# Nanobody substitutions against a DUF3599 protein

The target is a DUF3599 domain-containing protein from Flavonifractor.

Target sequence: MNRTLLGTMLRRYGQSVTVTDCDGGQTDTRAFVQPILERGETDLQVHPTPLGTRRGDRYLYLGAAEVPLRAGDRVEGLGLTFRVQTAQPIPVGDAISHWWAILRVKGETEP

Starting nanobody, numbered sequentially like the target: QVQLQESGGGSVQAGGSLRLSCVASGSTSGIVITDWYRQAPGKQRELVAGISNNGNTIYGDFVKGRFTISRDNAKNTVYLQMDSLKPEDTAVYYCAALVPVTPIQVDDYWGHGTQVTVSS

Structure prediction before any mutation:
């Protein structure tokens, strides 16, 4: 199954995270978590103001198929606490390969 | 490509209301999240509200129930209803949309912003 190959990649290259669901249930897992960098054309990229700068408040999450995510779940990792803004399972054939999600930093300490 | 256009900004007295609109055009079916951000002079940009393609919403802590984000899919428009406005809400408000491109790549698109000014 392709899940075994992805599981190996998550173990080698992913980060340790804790997922807390709405009932308070916690699951420790490995996931690929990275900030979303600006891509494509926007007027914000050409603004002379700080609006062309990303604060890292949006993160991409790719995680193990066996750890489902729902909007509103909490993810802790990278020294940060996140909320899941949206999540969806990614199928390959008849099985879920992984979970794909957009995380939002929660409780980030402002300078 | 996605283009976003904000409208509905303007000047209003404290306690008043405004409704911002963000109209998306182009290849809009791939949008998974649409957010409103704001930035006042000398301050960092901050999230105001966001809405996902399945209707889930989030709000910045400062909103405290005063703003409501909503979407009209028929018009490809996301709204921000702002009630009980305060002078500290004065800022340029920006619409942003996220579109997945590959399993590990997400593009974002930003509008030009609309000014909101709240006088005491």
């Amino acid at each position: 199954m392709n899940r075994t190959l992805l599981g190996t990649m998550l173990r080698r290259y992913g980060q340790s995270v804790t997922v807390t669901d709405c009932d308070g249930g916690q699951t420790d897992t490995r996931a690929f978590v990275q900030p979303i960098l600006e891509r494509g054309e926007t007027d914000l990229q050409v603004h002379p103001t700080p609006l062309g700068t990303r604060r890292g408040d949006r993160y991409l999450y790719l995680g193990a198929a066996e750890v489902p995510l729902r909007a509103g779940d909490r993810v802790e990792g990278l020294g940060l606490t996140f909320r899941v803004q949206t999540a969806q399972p990614i199928p390959v054939g008849d099985a879920i390969s992984h979970w794909w999600a957009i995380l939002r930093v929660k409780g980030e300490t402002e300078p | 490509q996605v283009q976003l256009q904000e409208s509905g900004g303007g000047s209003v007295q404290a306690g008043g209301s405004l409704r911002l609109s963000c109209v998306a055009s182009g290849s809009t079916s791939g949008i998974v999240i649409t957010d409103w951000y704001r930035q006042a002079p000398g301050k960092q940009r901050e999230l105001v509200a966001g809405i996902s393609n399945n209707g889930n919403t989030i709000y910045g802590d400062f909103v405290k129930g005063r703003f409501t984000i909503s979407r009209d899919n028929a018009k490809n428009t996301v709204y921000l209803q702002m009630d009980s406005l305060k002078p500290e809400d004065t800022a340029v408000y920006y619409c942003a949309a996220l579109v997945p491109v590959t399993p590990i790549q997400v593009d974002d698109y930003w509008g030009h912003g609309t000014q909101v000014t709240v006088s005491s």

All structures and outcomes here are computed predictions, and none has been tested experimentally.

## Trial 1

Problem: The starting nanobody is the first working design. Its Ile51 (CDR2) grazes target Gln85, and its Tyr109 (CDR3) has no consistent contact. What follows from changing isoleucine 51 to valine and tyrosine 109 to isoleucine?

Solution: Computed binding is essentially unchanged, and neither substitution is kept. Both positions stay peripheral, which probably explains the tolerance, although binder Asp107 loses contact with target Arg39.

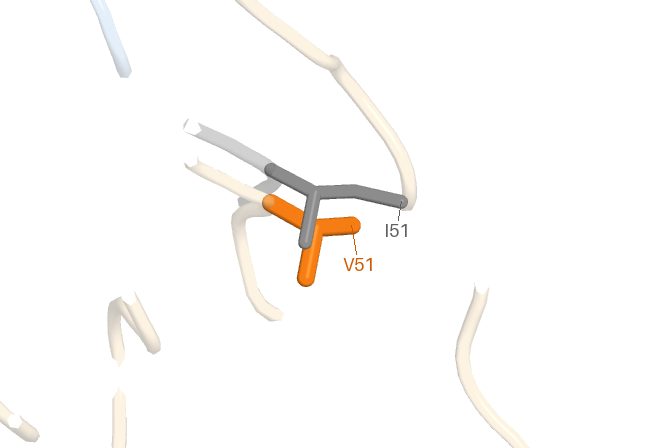
Isoleucine 51 to valine, with the old side chain gray, the new one orange, and no target residues (blue in other close-ups) near enough to draw. Throughout, dashed lines are the polar contacts of just the one model drawn; some don't hold up in repeat predictions, and the text doesn't count them.

## Trial 2

Problem: Binder Ile33 (CDR1) rests against target Gln85, Thr86 and Ile102. How does isoleucine 33 to serine fare?

Solution: Computed binding goes down, so Ile33 stays. The variant cannot be placed reliably on the target. Small, polar serine probably cannot replace isoleucine's nonpolar bulk against these strands.

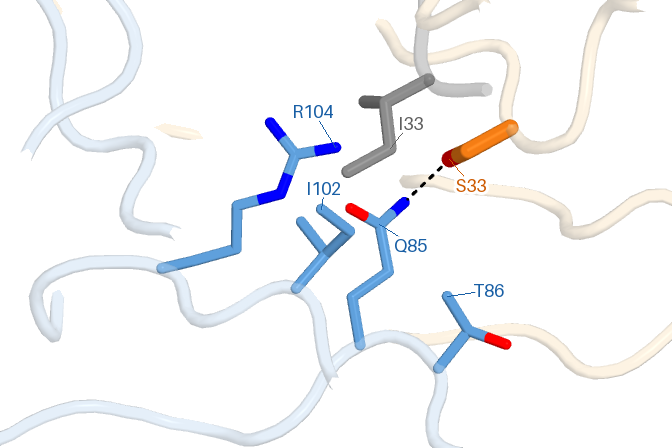
Isoleucine 33 to serine, beside target Gln85, Thr86, Ile102 and Arg104.

## Trial 3

Problem: Binder Asp108 (CDR3) forms a salt bridge with target Arg58 and a hydrogen bond to target Arg39's backbone, while touching the like-charged target Glu38. What does aspartate 108 to glutamate do?

Solution: The calculation disfavors it, and it is dropped. No dependable binding arrangement emerges. Since the charge is preserved, the extra length may be misplacing the carboxylate.

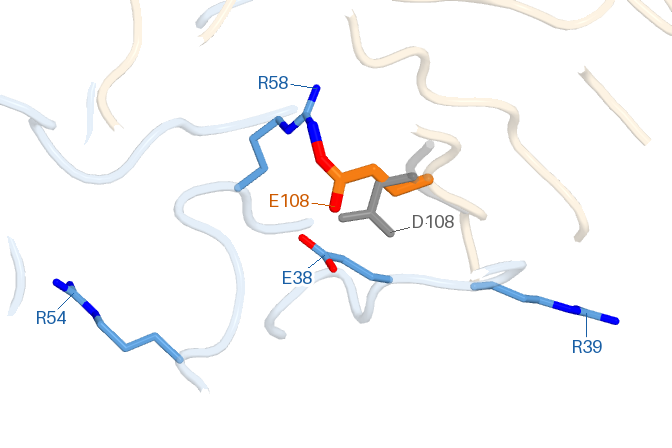
Aspartate 108 to glutamate, near target Glu38, Arg39, Arg54 and Arg58.

## Trial 4

Problem: Binder Asp108 still links target Arg58 and the Arg39 backbone. What about aspartate 108 to threonine?

Solution: This is a poorer predicted binder, with an uncertain placement, so aspartate remains. Threonine is short but cannot form a salt bridge. Together with the glutamate result, this suggests that both charge and reach matter.

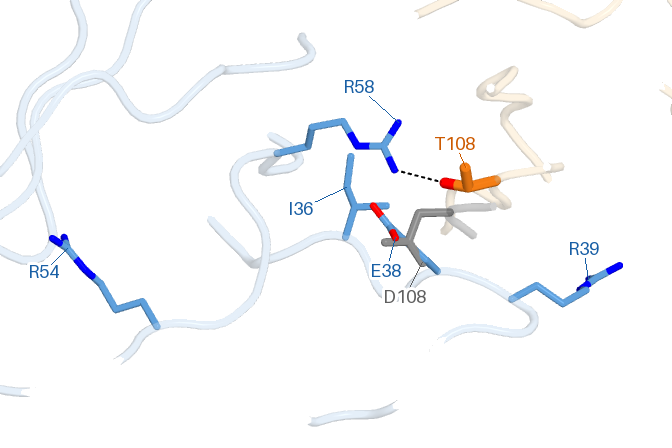
Aspartate 108 to threonine, among target Ile36, Glu38, Arg39, Arg54 and Arg58.

## Trial 5

Problem: Binder Val106 (CDR3) lies against target Ile36. What is the effect of valine 106 to threonine?

Solution: The modelled interaction gets weaker, and valine is retained. The variant's position on the target is unresolved. Threonine has nearly valine's shape, so the likely cost is putting a hydroxyl against a nonpolar surface.

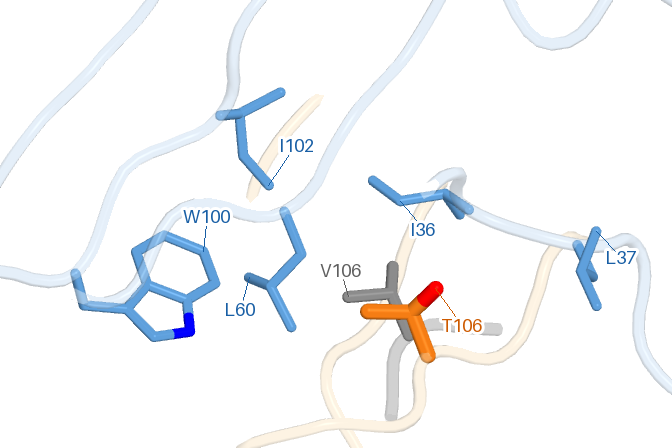
Valine 106 to threonine, with target Ile36, Leu37, Leu60, Trp100 and Ile102.

## Trial 6

Problem: Binder Gln105 (CDR3) only brushes target Arg39 and Leu60. How does glutamine 105 to aspartate compare?

Solution: Computed binding goes down, and the substitution is discarded. No trustworthy complex is predicted, and glutamine's faint contacts do not explain the loss.

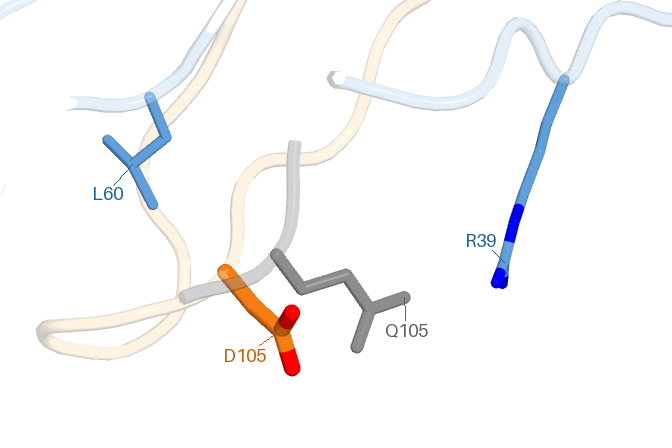
Glutamine 105 to aspartate, near target Arg39 and Leu60.

## Trial 7

Problem: Binder Pro100 (CDR3) sits against the target's Trp100. What happens with proline 100 to lysine?

Solution: The modelled interaction gets much stronger, and this becomes the working design. Lysine keeps the tryptophan contact and hydrogen-bonds to target Gln88. Binder Pro103 gains contact with target Ile90 and a backbone hydrogen bond to target His98. Binder Tyr109 reaches target Arg39, while binder Leu47 leaves target Arg104. Lysine's long chain and polar tip probably suit this site, and removing proline may let the loop settle better.

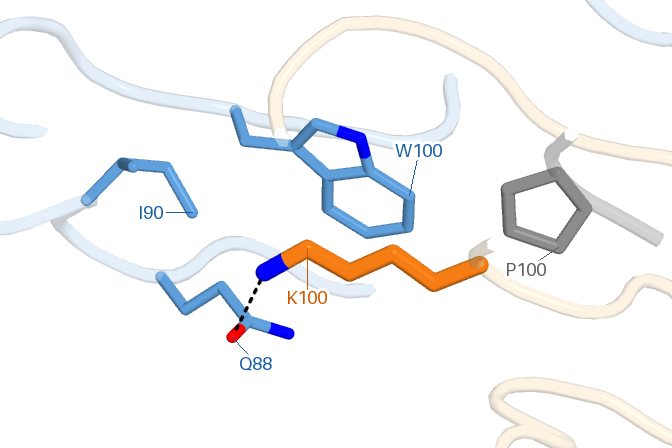
Proline 100 to lysine, beside target Gln88, Ile90 and Trp100.

## Trial 8

Problem: Binder Asn56 (CDR2) hydrogen-bonds to the backbone of target Gln85. Does asparagine 56 to phenylalanine change the prediction?

Solution: Computed binding stays about level, so the working design stands. The ring lies against target Ala71, Gly72 and Gln85, and this packing may roughly offset the lost hydrogen bond.

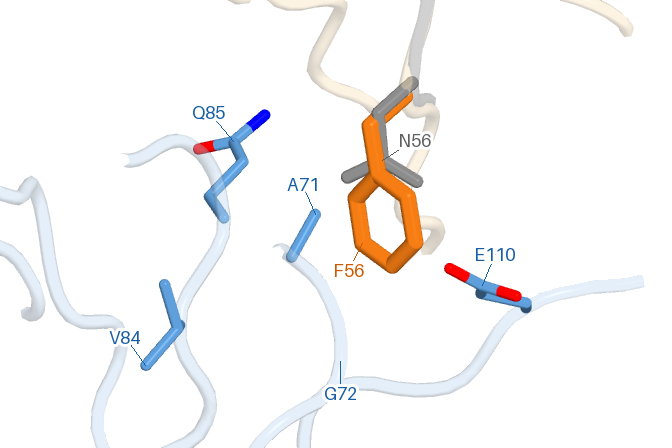
Asparagine 56 to phenylalanine, near target Ala71, Gly72, Val84 and Gln85.

## Trial 9

Problem: Binder Ile58 (CDR2) contacts target Gln85 and Arg104. What comes of isoleucine 58 to tyrosine?

Solution: It is disfavored by the calculation and is not kept. Tyrosine touches target Arg104 and hydrogen-bonds to target Lys106, but leaves Gln85. Other contacts form elsewhere, yet binder Leu98, Lys100 and Pro103 lose their links to target Ile102, Gln88 and Ile90, respectively. The larger ring may shift the nanobody at CDR3's expense.

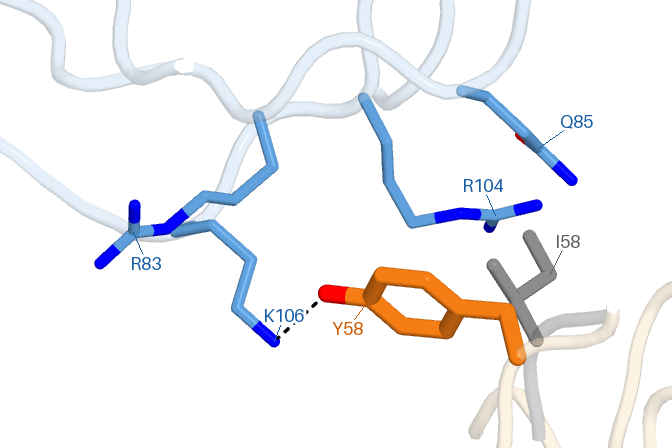
Isoleucine 58 to tyrosine, with target Arg83, Gln85, Arg104 and Lys106.

## Trial 10

Problem: Binder Asn56 bonds to target Gln85's backbone, while binder Lys100 contacts target Gln88 and Trp100. How do asparagine 56 to lysine and lysine 100 to glutamate fare together?

Solution: Computed binding goes down sharply, and both are discarded. The variant has no reliable placement. Reversing the charge at position 100 is a plausible cause, but the effect of Lys56 cannot be separated from it.

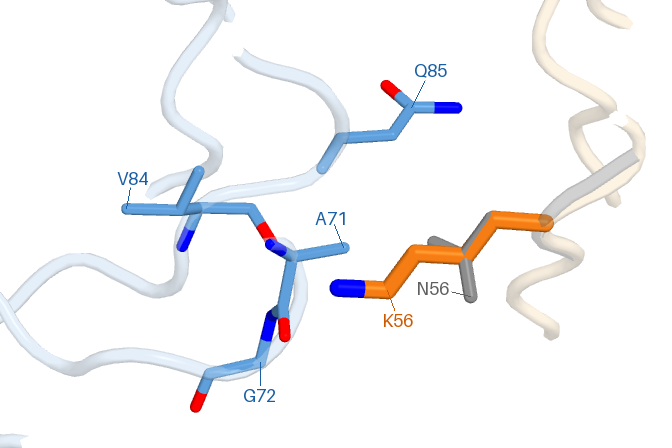
Asparagine 56 to lysine, overlaid on the working design's pose near target Ala71, Gly72, Val84 and Gln85.

## Trial 11

Problem: Binder Val32 (CDR1) touches target Trp100, and binder Asn56 bonds to target Gln85's backbone. What results from valine 32 to glutamate with asparagine 56 to phenylalanine?

Solution: The pair gives a better predicted binder, and both enter the working design. Glu32 keeps the tryptophan contact and hydrogen-bonds to target Gln88, while Phe56 covers target Ala71, Gly72, Arg83 and Gln85. Binder Asp108 regains its bond to target Arg39's backbone. Phe56 alone made little difference, so Glu32 probably drives the gain, possibly in concert with the ring.

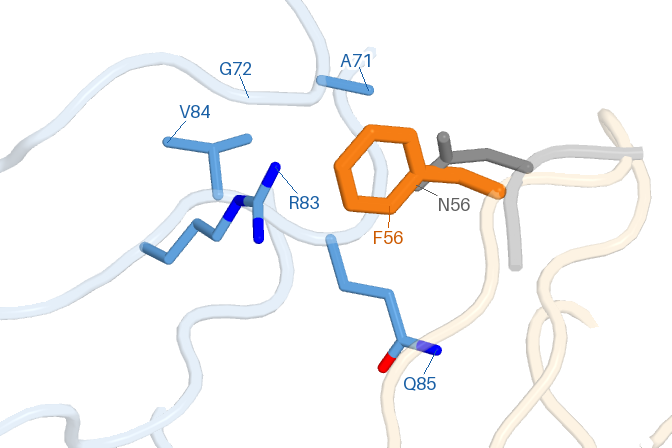
Asparagine 56 to phenylalanine, beside target Ala71, Gly72, Arg83, Val84 and Gln85.

## Trial 12

Problem: Binder Gln105 now makes no lasting target contact. What does glutamine 105 to aspartate do in this setting?

Solution: The modelled interaction gets weaker, so glutamine stays. Aspartate just skims target Leu60, and binder Lys100 loses its hydrogen bond to target Gln88. Having fared poorly in both settings, aspartate may be disturbing the loop's shape.

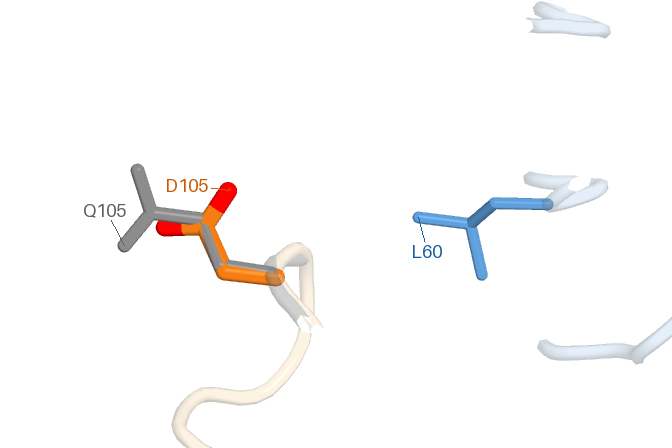
Glutamine 105 to aspartate, next to target Leu60.

## Trial 13

Problem: Binder Ile104 (CDR3) nestles against target Leu62. How does isoleucine 104 to glutamate turn out?

Solution: The calculation disfavors it, and isoleucine is kept. Glutamate still touches Leu62, but its charge probably suits that nonpolar neighbor poorly. Binder Pro103 gains a backbone hydrogen bond to target Trp100, while binder Asp108 loses its bond to target Arg39 and its packing against target Arg58.

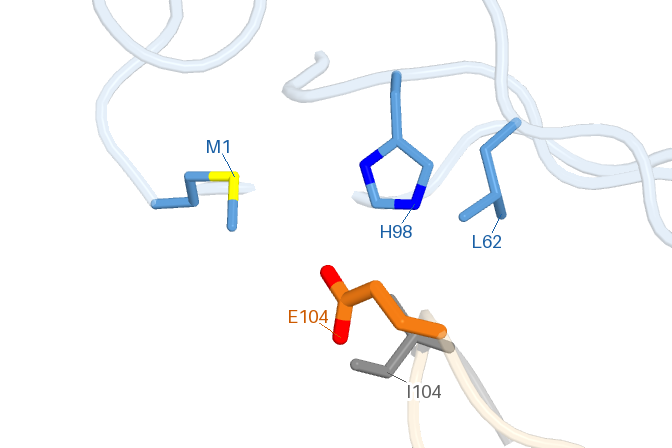
Isoleucine 104 to glutamate, near target Met1, Leu62 and His98.

## Trial 14

Problem: Binder Ser52 (CDR2) lightly touches target Gln85 and Thr86, and binder Asp107 (CDR3) forms a salt bridge with target Arg39. What follows from serine 52 to aspartate with aspartate 107 to glutamine?

Solution: Computed binding goes up, and the working design takes both. Asp52 meets target Thr86 and hydrogen-bonds to it, while Gln107 rests against Arg39 without a salt bridge. Binder Phe56 adds a backbone hydrogen bond to target Gln85, and binder Leu47 and Ile58 gain contact with target Arg104 and Arg83, respectively. A closer CDR2 fit may outweigh the lost charge pair, but neither substitution is tested alone.

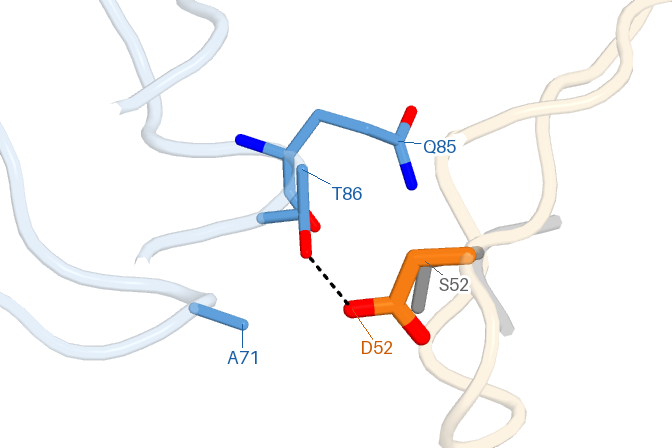
Serine 52 to aspartate, beside target Ala71, Gln85 and Thr86.

## Trial 15

Problem: Binder Asp108 engages target Arg58 and the Arg39 backbone. What is predicted for aspartate 108 to tyrosine?

Solution: This is a far poorer predicted binder, so aspartate stays. Tyrosine lies against target Ile36, Glu38 and Arg58 but makes neither polar link. Binder Asp35 switches its salt bridge from target Arg104 to Arg58, and binder Tyr37 loses its bond to Arg104 and its packing against target Asp57. The bulky, uncharged ring appears to disrupt the wider polar network.

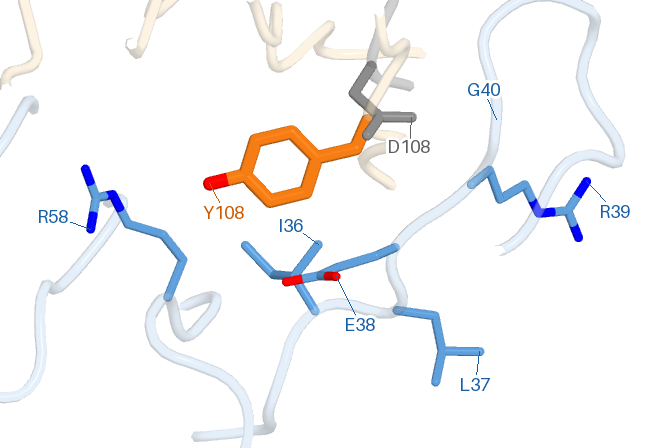
Aspartate 108 to tyrosine, among target Ile36, Glu38, Arg39 and Arg58.

## Trial 16

Problem: Binder Gly50 (CDR2) makes marginal contact with target Gln85 and Arg104, and binder Gln107 rests on target Arg39. How do glycine 50 to valine and glutamine 107 to asparagine compare with the working design?

Solution: The modelled interaction gets much weaker, and neither is adopted. No convincing arrangement is found. Valine may crowd the interface, or the shorter asparagine may lose Arg39, but the pair leaves the cause open.

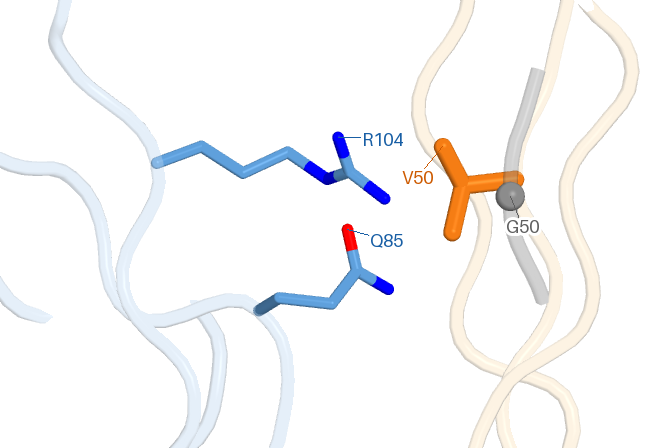
Glycine 50 to valine, near target Gln85 and Arg104.

## Trial 17

Problem: Binder Phe56 covers target Ala71, Gly72, Arg83 and Gln85, and binder Lys100 now touches only target Trp100. What happens with phenylalanine 56 to asparagine and lysine 100 to arginine?

Solution: The calculation shows no clear preference, so the working design is unchanged. Asn56 retains only the Ala71 contact, while Arg100 touches target Ile90 and Trp100 and hydrogen-bonds to target Gln88. Both substitutions may be neutral, or their effects may cancel.

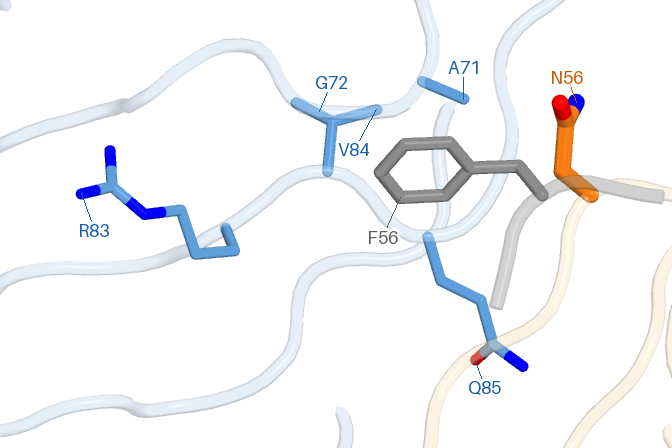
Phenylalanine 56 to asparagine, with target Ala71, Gly72, Arg83, Val84 and Gln85.

## What this target wants

The best design comes from trial 14 and carries Glu32, Asp52, Phe56, Lys100 and Gln107. It is a far better predicted binder than the start, with a confidently modelled interface.

Final sequence: QVQLQESGGGSVQAGGSLRLSCVASGSTSGIEITDWYRQAPGKQRELVAGIDNNGFTIYGDFVKGRFTISRDNAKNTVYLQMDSLKPEDTAVYYCAALVKVTPIQVQDYWGHGTQVTVSS

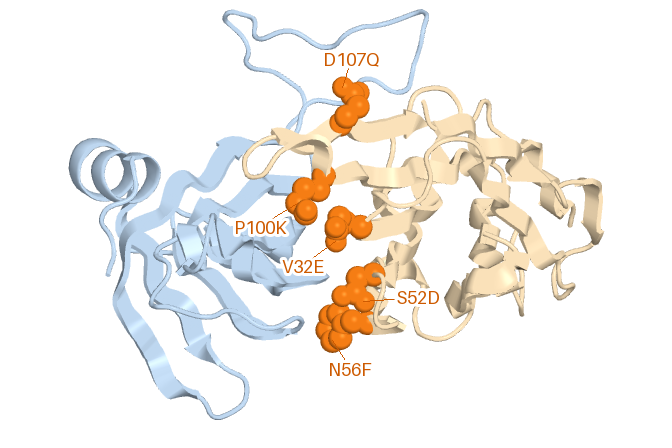
The whole final complex, with the target pale blue, the binder pale orange and side chains that differ from the start as orange spheres.

The predictions favor a short acidic residue at binder position 108, pairing with target Arg58 and the Arg39 backbone. They favor nonpolar side chains at binder positions 33, 104 and 106, against target Gln85 and Thr86, Leu62, and Ile36, respectively. Framework Asp35 and Tyr37 also bond to target Arg104, though neither is varied.

Around target Trp100 and Gln88, the calculation prefers long side chains with polar tips: lysine or perhaps arginine at binder position 100, and probably glutamate at 32. Binder Asp52, facing target Thr86, and Gln107, facing target Arg39, are favored as a pair, while position 56 accepts asparagine or phenylalanine.

The predictions argue against lengthening or neutralizing binder Asp108, making its positions 33, 104 or 106 polar, and placing tyrosine at 58 or aspartate at 105. Lys56 with Glu100, and Val50 with Asn107, are strongly disfavored combinations whose individual effects remain unknown.